# Shaping a Nanobody Against an EthD Family Reductase

An aspartate on one helix of the target, an EthD family reductase from Streptomyces, drew three framework residues of the starting nanobody around it. All structures and binding effects described here were computed, and none was measured.

Target sequence: MHRIVVEYFGPADPDAFDARYRDEHVALVRAIPGLVDFHLSHPRGLRGVTPYLVAEMSFADEDAVATALRSAELAEAREHAAGFEVASTALYTSSPRQP

Starting nanobody: QVQLQESGGGLVQAGGSLRLSCAASGTDLSRYVNGWYRQAPGKERELVAGITRKGRTNYADSVKSRFTISRDNAKNTVYLQMNSLKPEDTAVYYCAAFSVGPSAYSYWGQGTQVTVSS

Structure prediction before any mutation:
Amino acid sequence: MHRIVVEYFGPADPDAFDARYRDEHVALVRAIPGLVDFHLSHPRGLRGVTPYLVAEMSFADEDAVATALRSAELAEAREHAAGFEVASTALYTSSPRQP
Amino acid sequence: QVQLQESGGGLVQAGGSLRLSCAASGTDLSRYVNGWYRQAPGKERELVAGITRKGRTNYADSVKSRFTISRDNAKNTVYLQMNSLKPEDTAVYYCAAFSVGPSAYSYWGQGTQVTVSS
């Protein structure tokens, strides 16, 4: 599985952020072509800087990730996310492997 | 004034079908991402089906293959066809339309009750 990951840090209003994510953003993410799985977590910090919300989108292979990254649907989701009042975001791809 | 009005809810036996309608006034629905959501007592509202401005559809896993979202631009109406209904589909169903962009905003209907008896 290959992933696109978005981390959101420091929402100004966490309850409002969660509601807008649930009520609007999920619909945009689920429209992304090639999406196999979509998981959300609210991590609990142990050390260092911890994101408020982690969104993990899983795809079958690297070609599916590349297609998603070029898609109008992902661009639309990113545009919507730009309206969240958060301190920062991180967006990256990740392909976990056994060491 | 933008208004979304749901209709088509009601009481139906398990295995039955219903078609929900969401008629919009005051705006053109095709300019928005549209969605059907549901909320059962004591639960958070959840997305059931969505349709993008370009017409791409998506569904919650719990309703895939049983529910179909569509949009009729001429009637400015979004539909949810619900087949093979189960008691766990019992909820208030809401339609919503939301913009995309820096000043995103949304409109919500008042909701229509769907009750599926066993």

Numbering runs sequentially along each chain and follows no antibody scheme. The aspartate, target D23, met binder Y37, R45 and W108. Binder L47 and F98 lay against target A27 and its neighbours, while R53 and V100 reached a second helical stretch around target E76. Each round mutated the parent, meaning the best design so far, and every mutation belongs to the binder.

## Round 1: P102→L

P102, in CDR3, only grazed target E79 and G83. Predicted binding fell after P102→L. The leucine rested against target A82, a new contact that did not explain the loss.

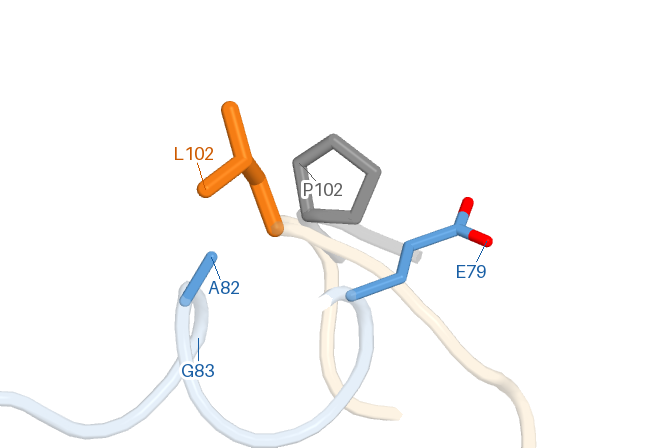
P102→L near target E79, A82 and G83, with the old side chain gray, the new one orange and target residues blue. Here and below, any dashes link polar atoms that lie close in one sampled model; the description keeps to bonds found in a majority of the models.

## Round 2: R56→S + G101→R + P102→K

R56, in CDR2, lay against target A31 and E73, while G101 and P102 brushed target E79. With these mutations, the binder was predicted to grip about as tightly as the parent, which was retained. S56 hydrogen-bonded to target E73, R101 skimmed target R20 and E79, and K102 leaned on target G83. The serine's bond may have replaced some of what arginine supplied.

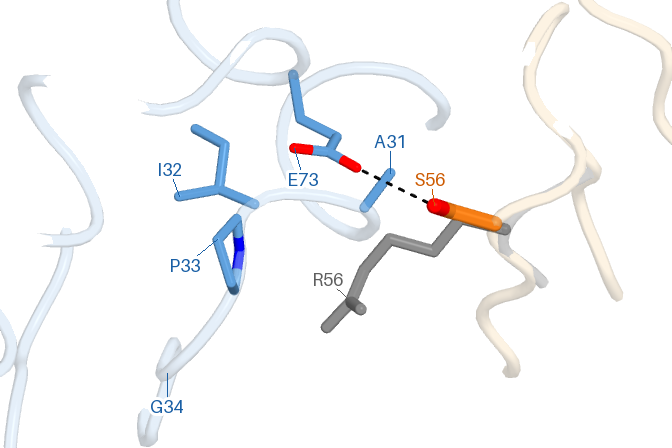
R56→S beside target A31, P33 and E73.

## Round 3: R56→I + P102→D

The same R56, against target A31 and E73, was changed along with the peripheral P102. One would expect this variant to bind more weakly than the parent. It had no reliable modelled placement. Isoleucine cannot hydrogen-bond to target E73, and aspartate may have been repelled by target E79, but either could have been responsible.

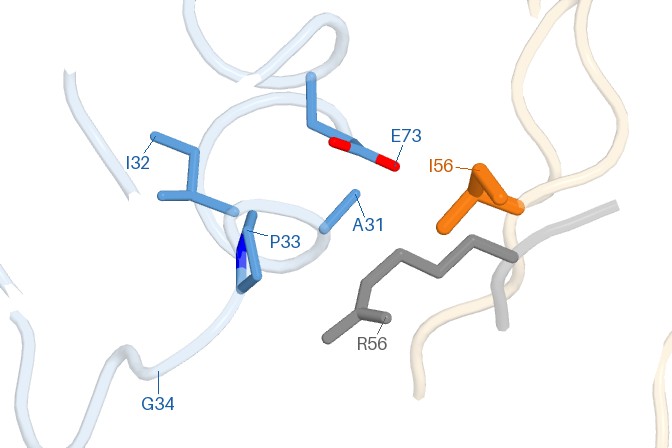
R56→I beside target A31, P33 and E73.

## Round 4: V33→S + R53→D + R56→K

V33, in CDR1, touched target L28, R53 formed a salt bridge with target E76, and R56 lay against target E73. Predicted binding dropped sharply, and the binder's position became uncertain. Putting a negative charge opposite target E76 was a plausible cause, though it was not tested alone.

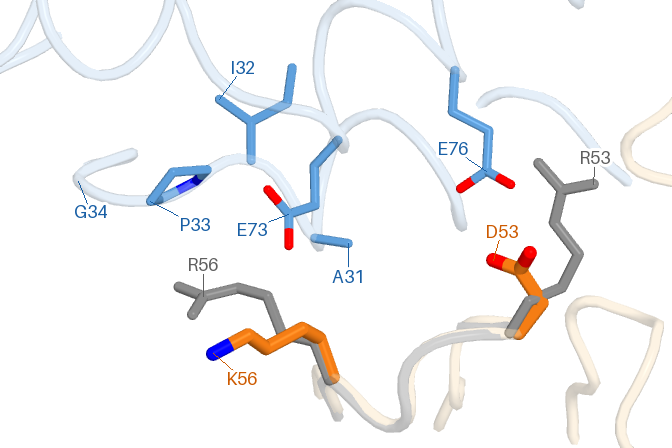
R56→K + R53→D, laid onto the parent's pose, near target A31, E73 and E76.

## Round 5: V100→M

V100, in CDR3, nestled against target E76, E79 and H80. With methionine there, the computed grip was far looser than the parent's, and no dependable complex emerged. This single mutation suggested a space suited to a short, branched side chain, with little room for a longer one.

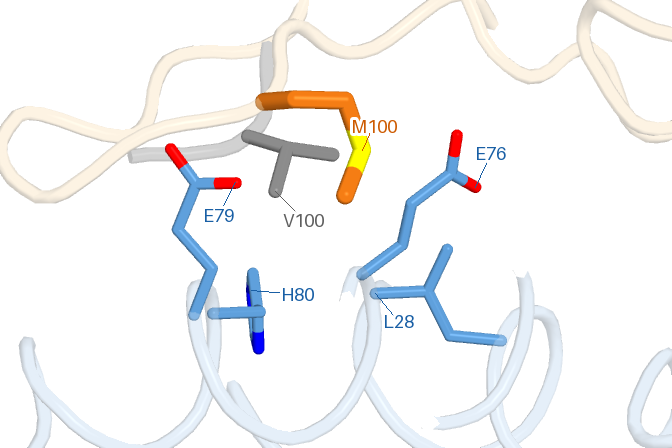
V100→M among target L28, E76, E79 and H80.

## Round 6: V33→I + T52→R + Y105→R

V33 touched target L28, T52 barely reached target A31 and E76, and Y105 grazed target E24. One would expect this variant to bind much more weakly. With no trustworthy pose, the cause stayed unclear, but adding arginines near acidic residues was evidently no guarantee of a gain.

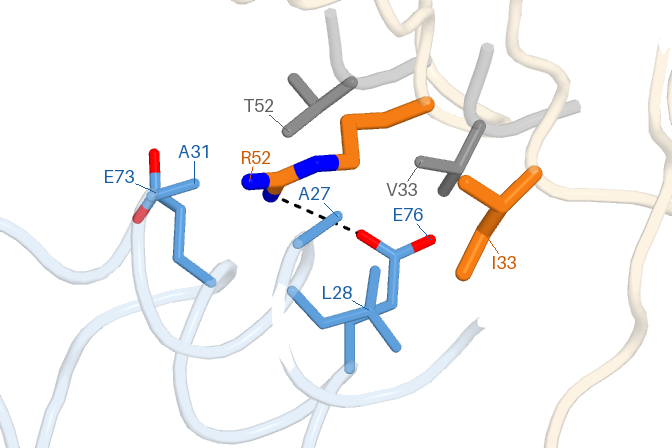
T52→R + V33→I near target L28, A31 and E76.

## Round 7: R53→K

R53, in CDR2, held the salt bridge to target E76. Predicted binding improved after R53→K, and this variant became the parent. The lysine only brushed target E76, and binder V100 lost its contact with target H80, so the contacts did not account for the gain.

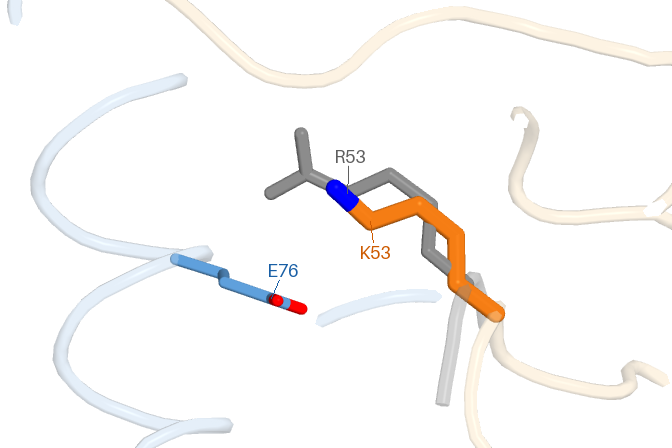
R53→K opposite target E76.

## Round 8: V33→G + K53→R + R56→K

V33 sat on target L28, K53 brushed target E76, and R56 now formed a salt bridge with target E73. Once mutated, the binder was predicted to hold on far more loosely, with no well-defined placement. Arginine at 53 had supported a pose before, so suspicion fell on removing the valine side chain or shortening residue 56.

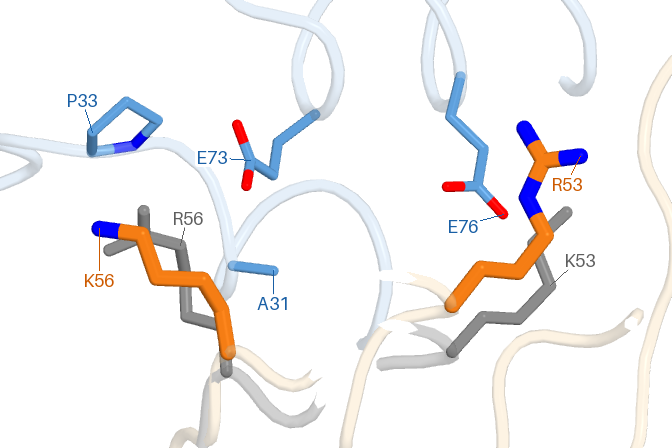
R56→K + K53→R near target A31, E73 and E76.

## Round 9: N58→E + P102→H

N58, in CDR2, rested on target R30, and P102 now touched target A82. This variant would be expected to bind much more weakly than the parent. Glutamate might have seemed a natural partner for target R30, but no credible pose appeared, and the two mutations could not be judged separately.

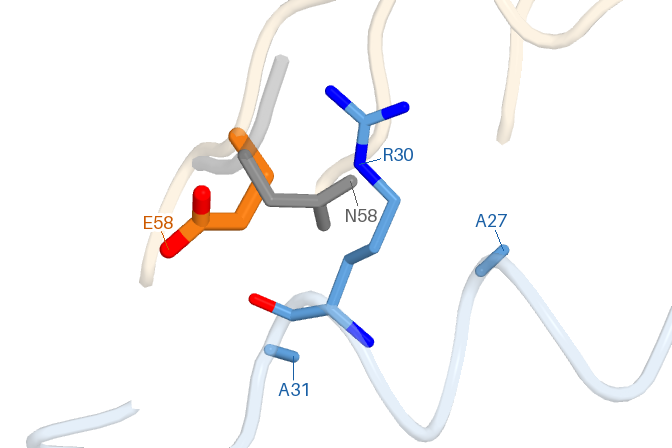
N58→E beside target A27, R30 and A31.

## Round 10: N58→Y

Here N58, against target R30, was changed alone. Predicted binding was reduced. The tyrosine hydrogen-bonded to the backbone of target A27 and covered A27, R30 and A31. More contact did not make a better design, perhaps because a rigid ring fitted poorly against this helix.

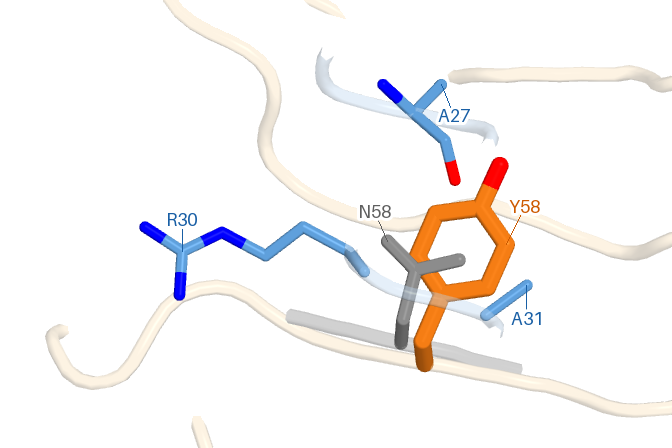
N58→Y against target A27, R30 and A31.

## Round 11: S103→P + S106→R

In CDR3, S103 had no lasting target contact, and S106 now barely reached target E24. With both mutations, the modelled grip was far tighter, and the variant became the parent. R106 formed a salt bridge with target E24 despite lying near the like charge of target R20, while binder V33 lost its hold on target L28. P103 stayed clear of the target. Better reach to E24 probably helped, and proline may have stiffened the loop, but neither was isolated.

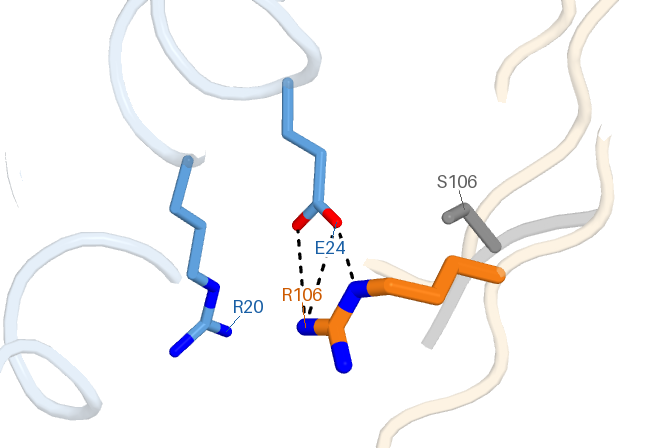
S106→R near target R20 and E24.

## Round 12: V33→F + K54→Y + N58→F

V33 now only skimmed target A27 and L28, K54 had no steady partner, and N58 lay on target R30 and A31. One would expect this variant to bind far more weakly. F33 touched target A27, Y54 reached target A72, and F58 covered target A27, R30 and A31. Elsewhere, binder K53 gained a salt bridge to target E76, while binder L47 and R56 lost contact with target V26 and E73, respectively. Three new rings may have pushed the binder out of its seat.

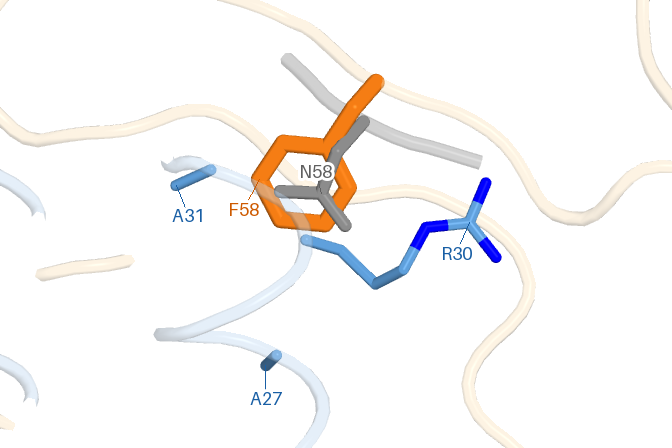
N58→F against target A27, R30 and A31.

## Round 13: N58→Q + Y59→F + R106→H

N58 lay on target R30 and A31, Y59 grazed target R30, and R106 paired with target E24 near R20. Predicted binding improved, and all three mutations were carried forward. Q58 hydrogen-bonded to the backbone of target A27 and lay along A27, R30 and A31, while F59 remained marginal. H106 hydrogen-bonded to target E24 and pressed against D23 and E24. Binder V100 gained contacts with target L28 and H80. Glutamine's flexibility and relief from repulsion by target R20 were both plausible contributors.

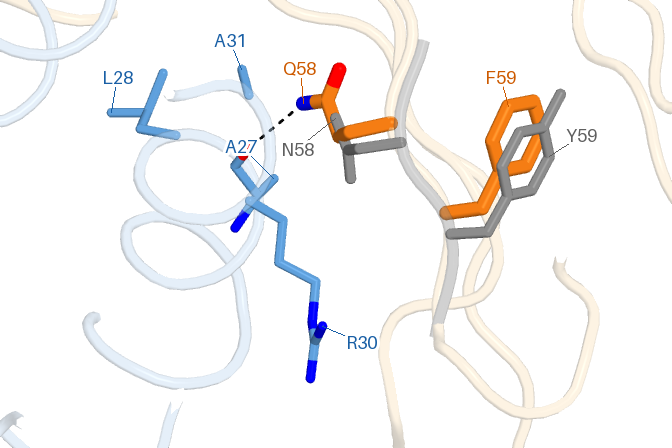
N58→Q + Y59→F near target A27, R30 and A31.

## Round 14: F98→H + G101→R

F98, in CDR3, covered target E24, A27 and L28, while G101 brushed target E79. After these mutations, the predicted grip was much looser, and the pose was unresolved. R101 had appeared in round 2 without a net loss, which pointed toward the polar histidine as a poor match for target A27 and L28.

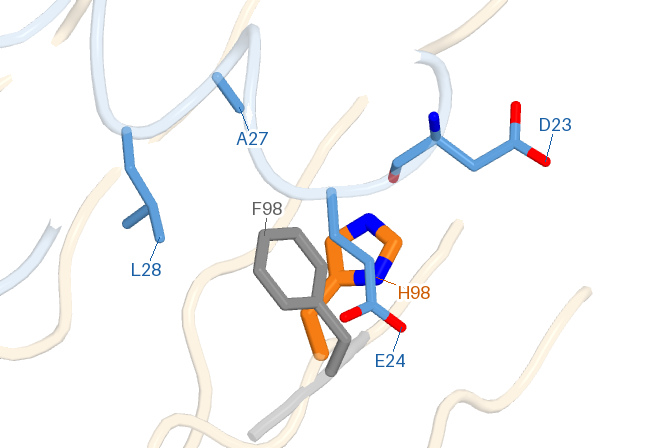
F98→H, laid onto the parent's pose, over target E24, A27 and L28.

## Round 15: F59→L + F98→Y

F59 scarcely touched target R30, and F98 covered target E24, A27 and L28. One would expect much weaker binding from this variant, which lacked a convincing placement. Tyrosine's hydroxyl may have been unwelcome on that largely nonpolar patch, although L59 could have contributed.

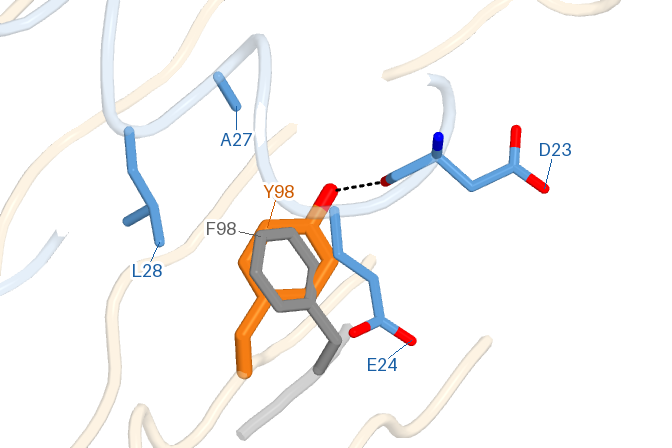
F98→Y over target E24, A27 and L28.

## Round 16: R56→Y + Y105→R

R56 now hydrogen-bonded to the backbone of target A31, lay against A31 and P33, and formed a salt bridge with E73. Y105 grazed target E24. Predicted binding fell steeply, leaving no reliable pose. Tyrosine could not supply the salt bridge, but R105 had also featured in round 6's loss, so both were suspect.

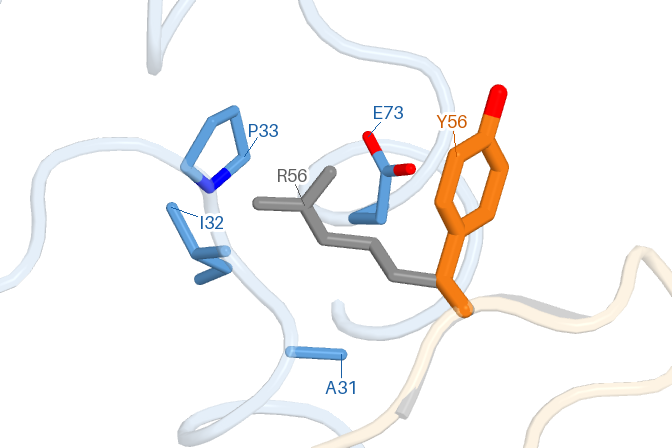
R56→Y, laid onto the parent's pose, near target A31, P33 and E73.

## Round 17: Q58→K + F98→Y + Y105→F

Q58 bonded to the backbone of target A27 beside R30, F98 covered target A27 and L28, and Y105 brushed target E24. Thus mutated, the binder was predicted to grip far more loosely, and its position was again uncertain. Lysine may have been repelled by target R30, and Y98 had already accompanied one large loss.

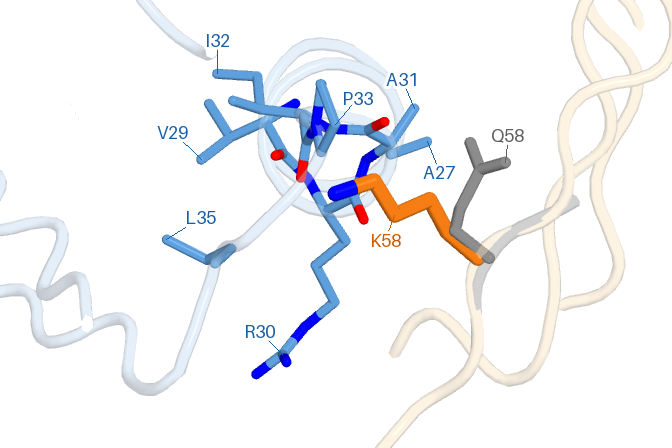
Q58→K, laid onto the parent's pose, near target A27, R30 and A31.

## The resulting design

The best design came from round 13 and differed from the start by R53→K + N58→Q + Y59→F + S103→P + S106→H. It was predicted to bind far better than the starting nanobody, with a confidently modelled interface.

Final nanobody: QVQLQESGGGLVQAGGSLRLSCAASGTDLSRYVNGWYRQAPGKERELVAGITKKGRTQFADSVKSRFTISRDNAKNTVYLQMNSLKPEDTAVYYCAAFSVGPPAYHYWGQGTQVTVSS

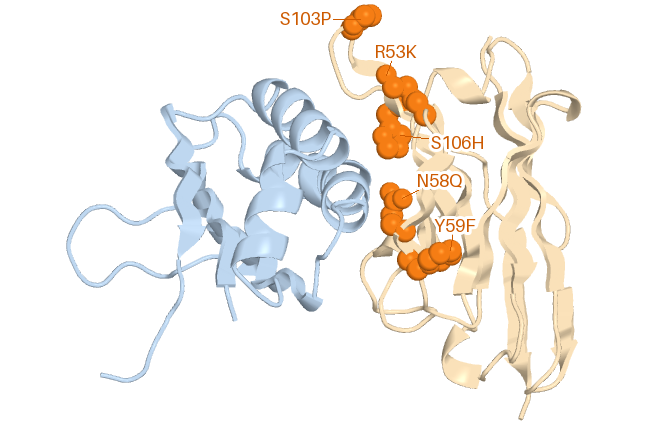
The final complex, with the target pale blue, the binder pale orange and side chains that differ from the start as orange spheres.

## What this target wants

The predictions favored a nonpolar centre with polar partners around it. Binder F98 supplied a plain aromatic ring over target A27 and L28, flanked by L47 on target V26 and A27 and a compact V100 between target L28 and H80. Binder Y37, R45 and W108 surrounded target D23, though they were never varied.

Around that centre, the favored binder had arginine at 56 for target E73 and the A31 backbone, a flexible amide at 58 for the target A27 backbone, and a side chain at 106 able to reach and hydrogen-bond to target E24. Binder D61 added a salt bridge to target R30. Lysine was preferred to arginine at 53, and proline at 103 came along with a large gain.

The clearest things to avoid were methionine at 100, tyrosine at 58 and leucine at 102, each predicted to weaken binding on its own. On evidence from combined mutations only, the predictions also disfavored polar rings at 98, charges at 58, arginine at 105 and replacements for V33.